Substitutions in a minibinder against a Vibrionaceae single-stranded DNA-binding protein

Our target is a single-stranded DNA-binding protein from Vibrionaceae: MTKLIIEIFKENESIDTRTIPANEKRGELKLYSQVAYAHLGGKFPVETSIGLEEGQPAYIAGKYELHQSSFQVGNYDRLEFSRKIVLVPLGKDF

Our starting design is a helical minibinder of 65 residues: SVRRAEEQMEAMMRDASEVEREFAAPFFDRFRRYAASGDDQRAMATALGFMMQFPRVRDELRKLQ

Backbone model:
């Protein structure tokens, strides 16, 4: 697995909300995210989104890496994401 | 690759409920449009966003049902 760099730009420091409406069988679900940009090896980073928990403060502008707890060992040869994705500022951990 | 990313997204949707498919639909729509236009980087970034968010969303939706 290679290091994935996620960048937050100043214009994307706000949290976007998405609502999945209630129906007869379940209640409404509110989901939170920020627009982010992934450095995937090309000349420019490319738009993606990062999920947040309710009440979680927005990530401020800067470059981030995924905290190691964001990954889990999947079957055999697959890296998988865990249920909680945590971004930490690039070069600031440990 | 774009093909492998699509296969992984589809595998994550195995046995998905209708509401889980409702959450996923915008991601698959964007992914497929980018892939069809040859914009592999944006397709991959869309897949990445889905893969990072879906496990938690799935858990939350299953708690409500």

The site consists of several target strands and their neighbouring loops. The binder's third helix lies along target residues Val46 to Gly51, covers a hydrophobic patch formed by Leu4, Ile50, Phe81 and Ile85, and reaches the charged Glu53 and Arg83. The second helix and the end of the third meet the target's Arg18, Ile20, Arg26, Leu29 and Leu31.

Every structure and binding effect here is computed, not measured. Each mutant is made from, and compared with, the best design so far, which we call the template.

1. We begin with L64D, near the end of the third helix, where the leucine rests against target Arg26. The substitution is predicted to be harmless but brings no gain, so the template stays. The aspartate still touches Arg26 without forming a salt bridge, which suggests that this contact does not require a hydrophobic side chain.

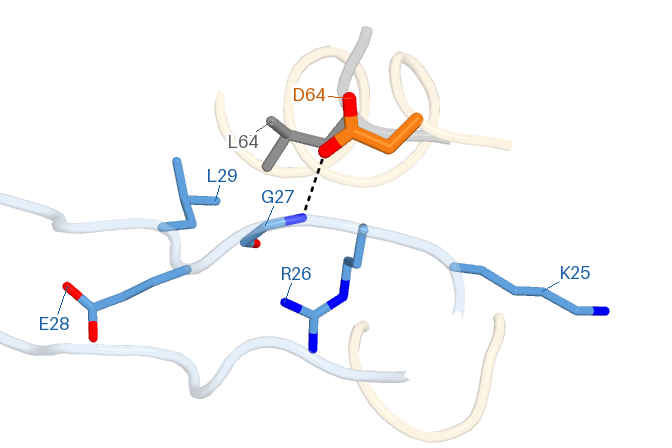
L64D beside target Arg26 and Leu29, with the old side chain in gray, the new one in orange and target residues in blue. Each close-up shows one of several predicted models, with close polar atoms joined by dashes; the text goes by what most predictions agree on, which may be fewer bonds.

2. G49K replaces a third-helix glycine whose backbone hydrogen-bonds to target Thr48. The modelled interface is about as good as before, and we keep the glycine. The lysine forms a salt bridge with target Glu47, but the binder shifts, gaining first-helix contacts while losing others at target Leu31 and Val46. Those gains and losses may cancel.

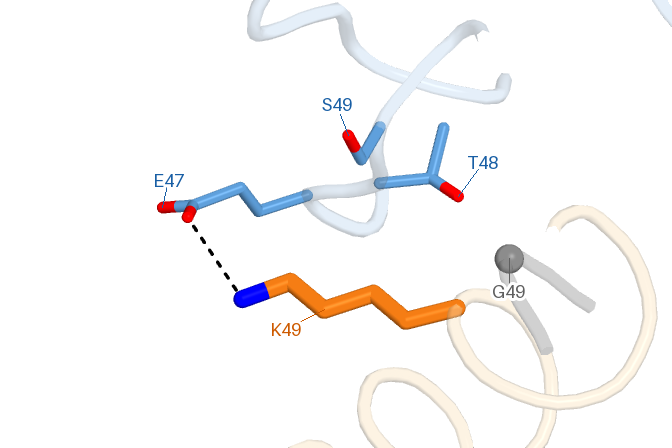
G49K with target Glu47, Thr48 and Ser49.

3. V19Q+A45L changes a second-helix valine that touches target Ile20, and a third-helix alanine that touches target Val46 and makes a backbone hydrogen bond to Thr48. By the model, this mutant is far less likely to bind. It cannot be placed reliably on the target. Leucine may be too bulky where the helix runs so close to the strand, though either substitution could be responsible.

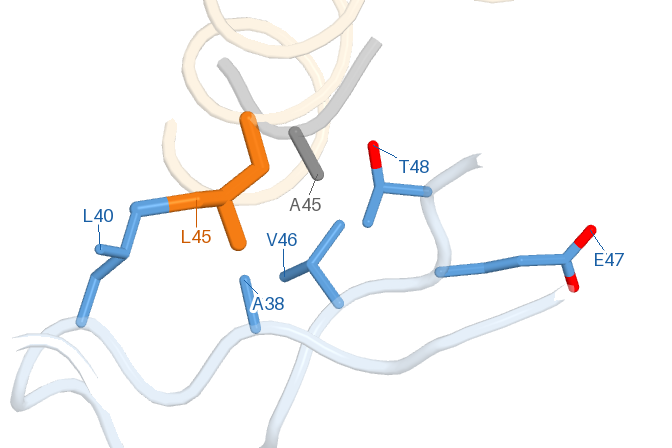
A45L with target Leu40, Val46 and Thr48.

4. M52Y alters the methionine that sits among target Ile50, Phe81 and Ile85. It is predicted to impair binding severely. No dependable arrangement of the complex emerges, so we can only infer that this hydrophobic patch accommodates a flexible methionine better than a rigid ring with a polar tip.

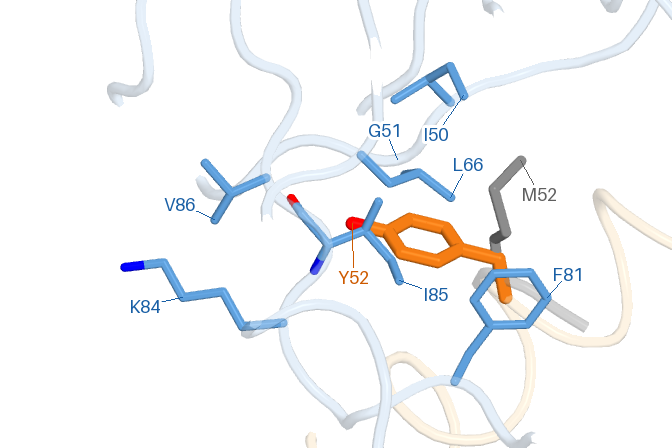
M52Y laid onto the earlier design's pose, among target Ile50, Phe81 and Ile85.

5. V19A shortens the valine that lies against target Ile20. The modelled interface improves greatly, and this mutant becomes the template. The alanine only grazes target Ile20 and Arg26, while binder Glu22 gains contact with target Pro21. A smaller side chain may let the second helix settle more comfortably, although the contacts hardly explain so large a gain.

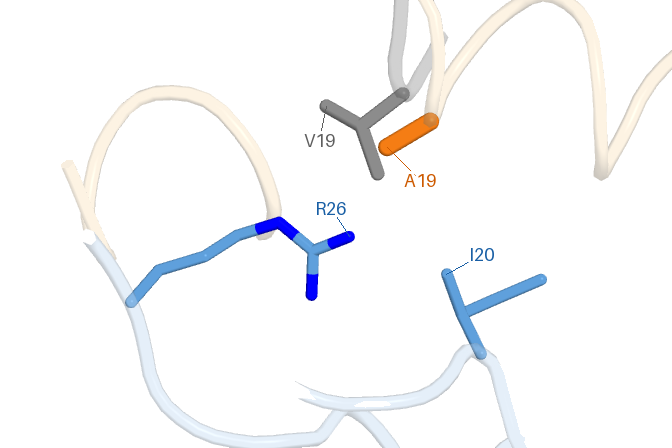
V19A with target Ile20 and Arg26.

6. In E22F+R42M, the original glutamate touches target Pro21 and makes a backbone hydrogen bond to Arg18, while the arginine leans on target Val46. The pair is predicted to be very harmful. Yet those contacts survive, and binder Phe22 and Leu61 both gain contact with target Ile20. The contacts do not account for this loss, and we cannot assign it to one substitution.

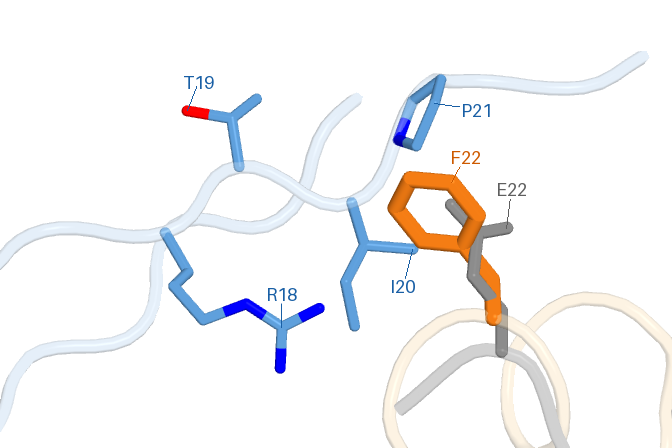
E22F with target Arg18, Ile20 and Pro21.

7. Q8L+R56E combines a first-helix position that has no lasting target contact with a third-helix arginine lying against target Arg83. The modelled interface deteriorates sharply. Binder Glu56 still touches Arg83 but sits near the target's Glu53. Binder Lys63 also approaches target Arg83, and binder Asp59 loses its packing there. Repulsion between like charges is a plausible cause, though R56E is not tested alone.

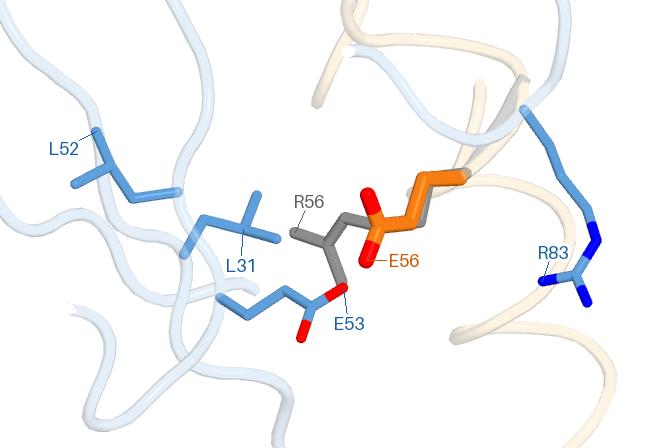
R56E with target Glu53 and Arg83.

8. Q65Y changes the binder's C-terminal residue, which only brushes target Lys25 and Arg26. The model makes this mutant less likely to bind. The tyrosine lies more fully against both residues, and binder Phe23 gains contact with target Ile20. Nothing in these added contacts explains the decline, so more contact need not mean a better design.

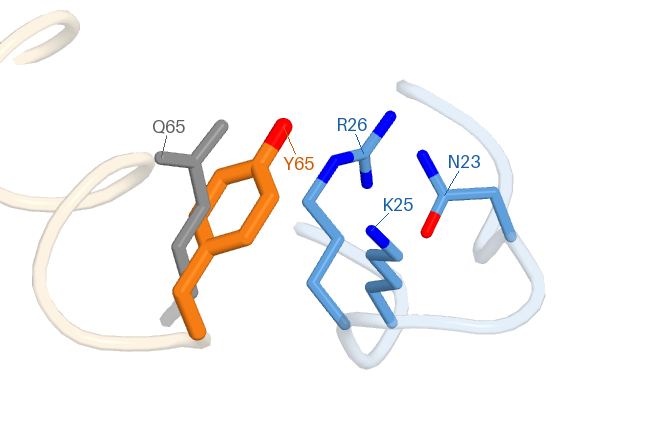
Q65Y with target Asn23, Lys25 and Arg26.

9. Now consider F23I+Q41Y. Binder Phe23 rests on target Leu31 and makes a backbone hydrogen bond to Arg18, while binder Gln41 skims target Leu40, Gly42 and Val46. Together the substitutions are predicted to impair binding greatly, leaving the binder's position uncertain. Losing the ring at 23 or adding bulk at 41 could each contribute.

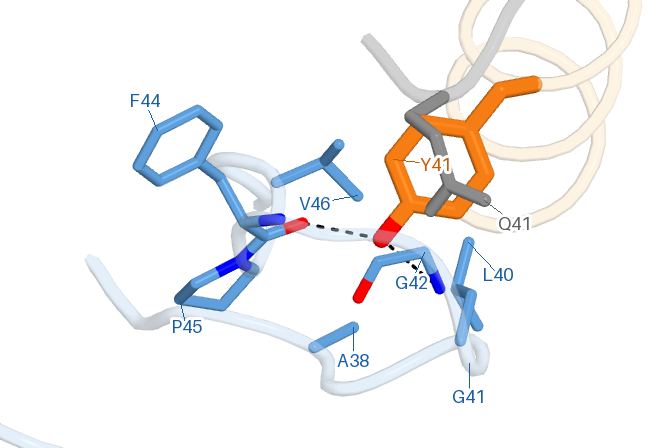
Q41Y with target Leu40, Gly42 and Val46.

10. M52I+Q53Y changes the methionine in the hydrophobic patch and the adjacent glutamine, which hydrogen-bonds to the backbone and side chain of target Ser49 and touches Gly51. This mutant is much less likely to bind, by the model, and has no convincing placement. Branched isoleucine may fit the patch poorly, or tyrosine may be too large to preserve the hydrogen bonds.

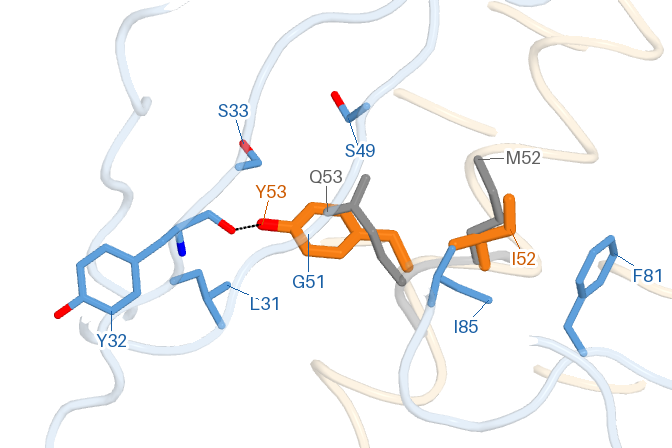
M52I+Q53Y with target Ser49, Gly51, Phe81 and Ile85.

11. E18D+A45G shortens a second-helix glutamate with no consistent target contact, along with the alanine facing target Val46 and Thr48. The pair is predicted to be helpful, and both substitutions join V19A in the template. Glycine gives up the Val46 contact but keeps the backbone hydrogen bond to Thr48, and binder Gln65 now rests on target Arg26. A preference for a small residue at 45 would fit both this result and mutant 3, although neither isolates it.

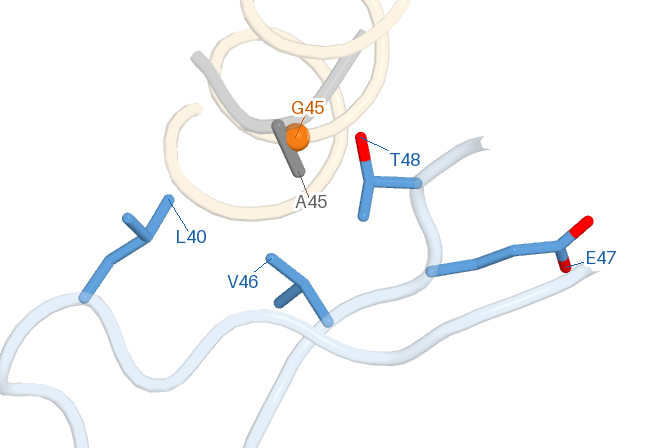
A45G with target Val46, Glu47 and Thr48.

12. M44Y+D59W replaces a methionine that lightly touches target Leu40 and an aspartate that forms a salt bridge with target Arg83. Predicted binding is essentially unchanged, so the template stays. The tyrosine remains peripheral, and the tryptophan lies against Arg83. Either the salt bridge is dispensable, or contact between the ring and the arginine makes up for it.

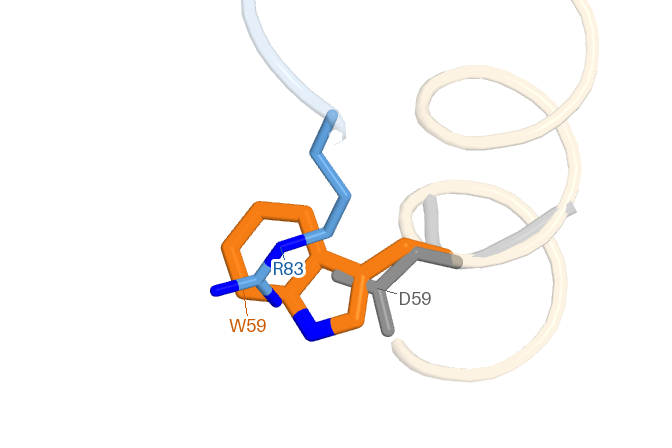
D59W with target Arg83.

13. L61H changes a leucine late in the third helix that nestles against target Arg26 and Leu29. The modelled interface deteriorates. Histidine loses Leu29 and scarcely reaches Arg26, while binder Glu22 and Gln65 lose their contacts with target Pro21 and Arg26, respectively. This spot probably favors a nonpolar side chain that can cover the target's leucine.

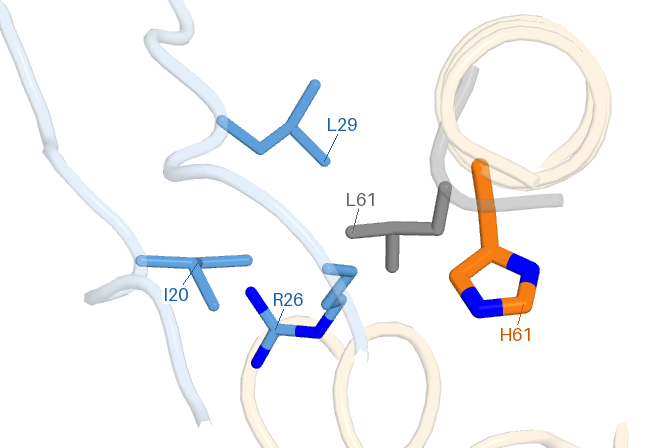
L61H with target Ile20, Arg26 and Leu29.

14. In M51W+L64Y, the original methionine touches target Phe81, and the leucine touches target Arg26 and Leu29. The combination is predicted to be harmful. Tryptophan keeps the Phe81 contact, but tyrosine keeps only Arg26, from which binder Gln65 disengages. Since position 64 tolerates aspartate in an earlier template, bulk at one or both positions may be the difficulty.

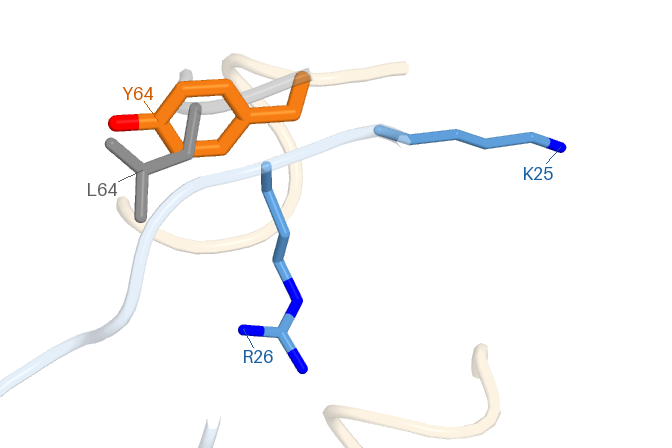
L64Y beside target Lys25 and Arg26, with the old binder laid onto the new pose.

15. F23I+R56D returns to the phenylalanine at target Arg18 and Leu31 and the arginine beside target Arg83. It is predicted to impair binding. Isoleucine retains the old contacts and adds target Ile20, and aspartate finds a salt bridge with target Lys84. Elsewhere, however, contacts with target Pro21, Val46 and Arg26 are lost. Those losses may outweigh the local gains, though we cannot say which substitution causes them.

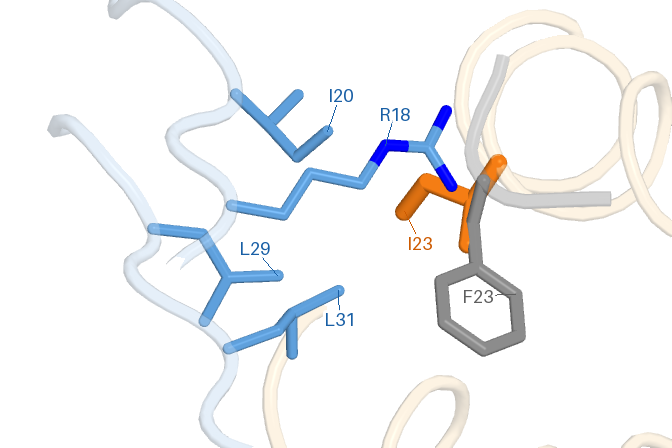
F23I with target Arg18, Ile20 and Leu31.

16. R42E reverses a charge early in the third helix, where the arginine lies against target Val46. The modelled interface holds about level, and the template keeps its arginine. Glutamate touches Val46 too, suggesting that the side chain's carbon stem matters more here than its charge. That tolerance also hints that E22F is the costlier substitution in mutant 6.

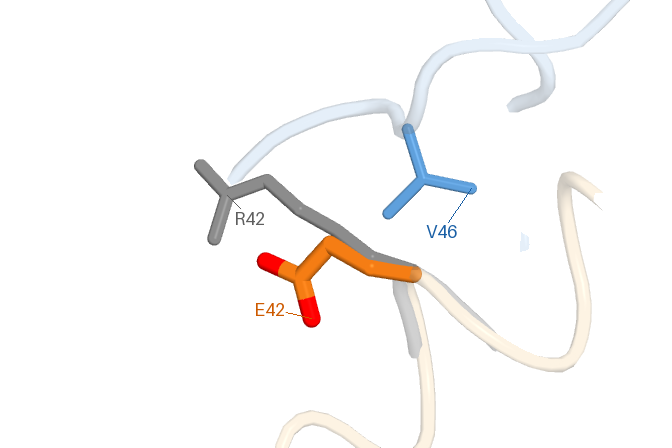
R42E with target Val46.

17. P55I replaces a third-helix proline in glancing contact with target Phe81, Ser82 and Arg83. The substitution is predicted to be neutral and is not carried forward. Isoleucine makes firmer contact with Arg83, which apparently adds little.

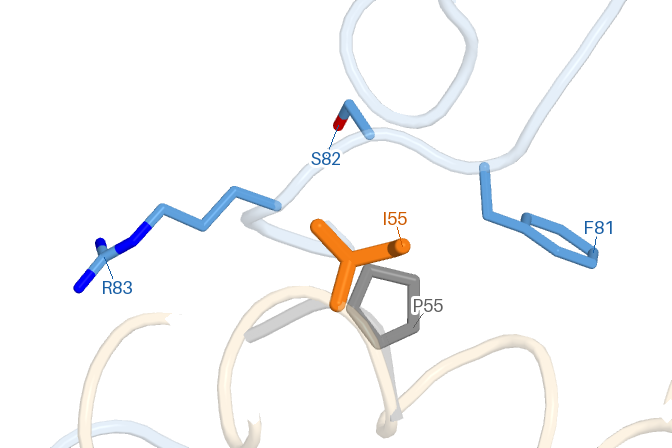
P55I with target Phe81, Ser82 and Arg83.

18. Q53E+F54L changes the glutamine that hydrogen-bonds to target Ser49 and touches Gly51, plus a phenylalanine with no persistent target contact. The pair is predicted to improve binding, and both enter the template. Binder Glu53 keeps the Gly51 contact and the bond to the Ser49 side chain, but loses the bond to its backbone. Binder Glu22 moves from target Pro21 to Ile20, and binder Phe27 and Pro55 gain contact with target Ser49 and Phe81, while binder Arg56 and Gln65 release target Arg83 and Arg26. The benefit may come from a subtle reseating of the helices, which either substitution could drive.

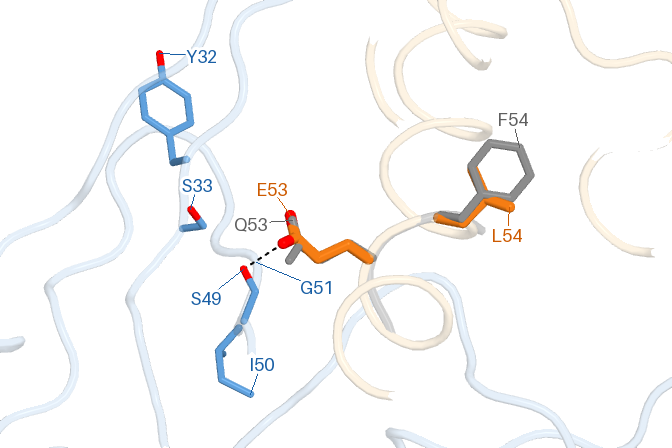
Q53E+F54L with target Ser33, Ser49 and Gly51.

The best design overall is therefore mutant 18, carrying E18D+V19A+A45G+Q53E+F54L. Its interface is modelled with confidence, and it is predicted to be far more likely to bind than the starting design.

Its sequence is: SVRRAEEQMEAMMRDASDAEREFAAPFFDRFRRYAASGDDQRAMGTALGFMMELPRVRDELRKLQ

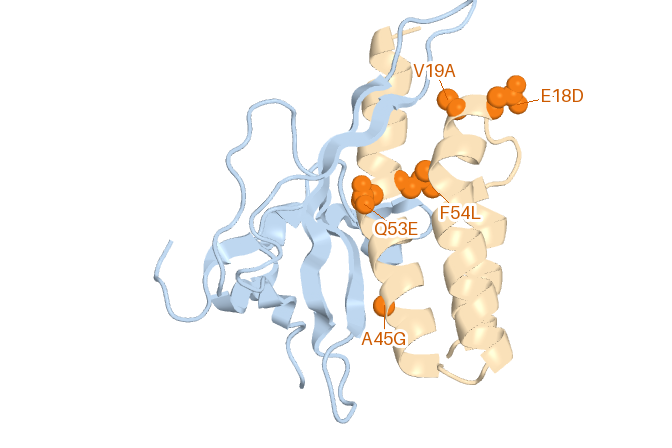
The whole final complex, with the target in pale blue, the binder in pale orange and the side chains that differ from the start as orange spheres.

So what does this target want from a binder? The predictions favor a third helix that lays Leu48, Met51 and Met52 over the hydrophobic patch around target Phe81, with the clearest evidence for flexible methionine at 52. Along the neighbouring strand, binder Gly45 and Gly49 make backbone hydrogen bonds to target Thr48, and glutamate or glutamine at binder position 53 bonds to target Ser49. On the other side, the predictions favor a small alanine at binder position 19 and a nonpolar leucine at 61, against target Leu29.

With less certainty, because the evidence comes from paired substitutions, they also favor a small residue at 45, binder Glu22 and Phe23 beside target Arg18, and a positive charge at binder position 56, whose arginine pairs with target Glu53 in the final model. Binder Arg30 and Asp59 add salt bridges to target Glu47 and Arg83.

Binder positions 42, 49, 55, 59 and 64 each tolerate at least one quite different side chain. What the predictions disfavor is tyrosine at 52 or 65, histidine at 61 and, more tentatively, an acidic residue at 56 or added bulk at 45 and 53. No mutant that introduces an aromatic ring improves the modelled interface, whereas every one that does improve it makes at least one side chain smaller.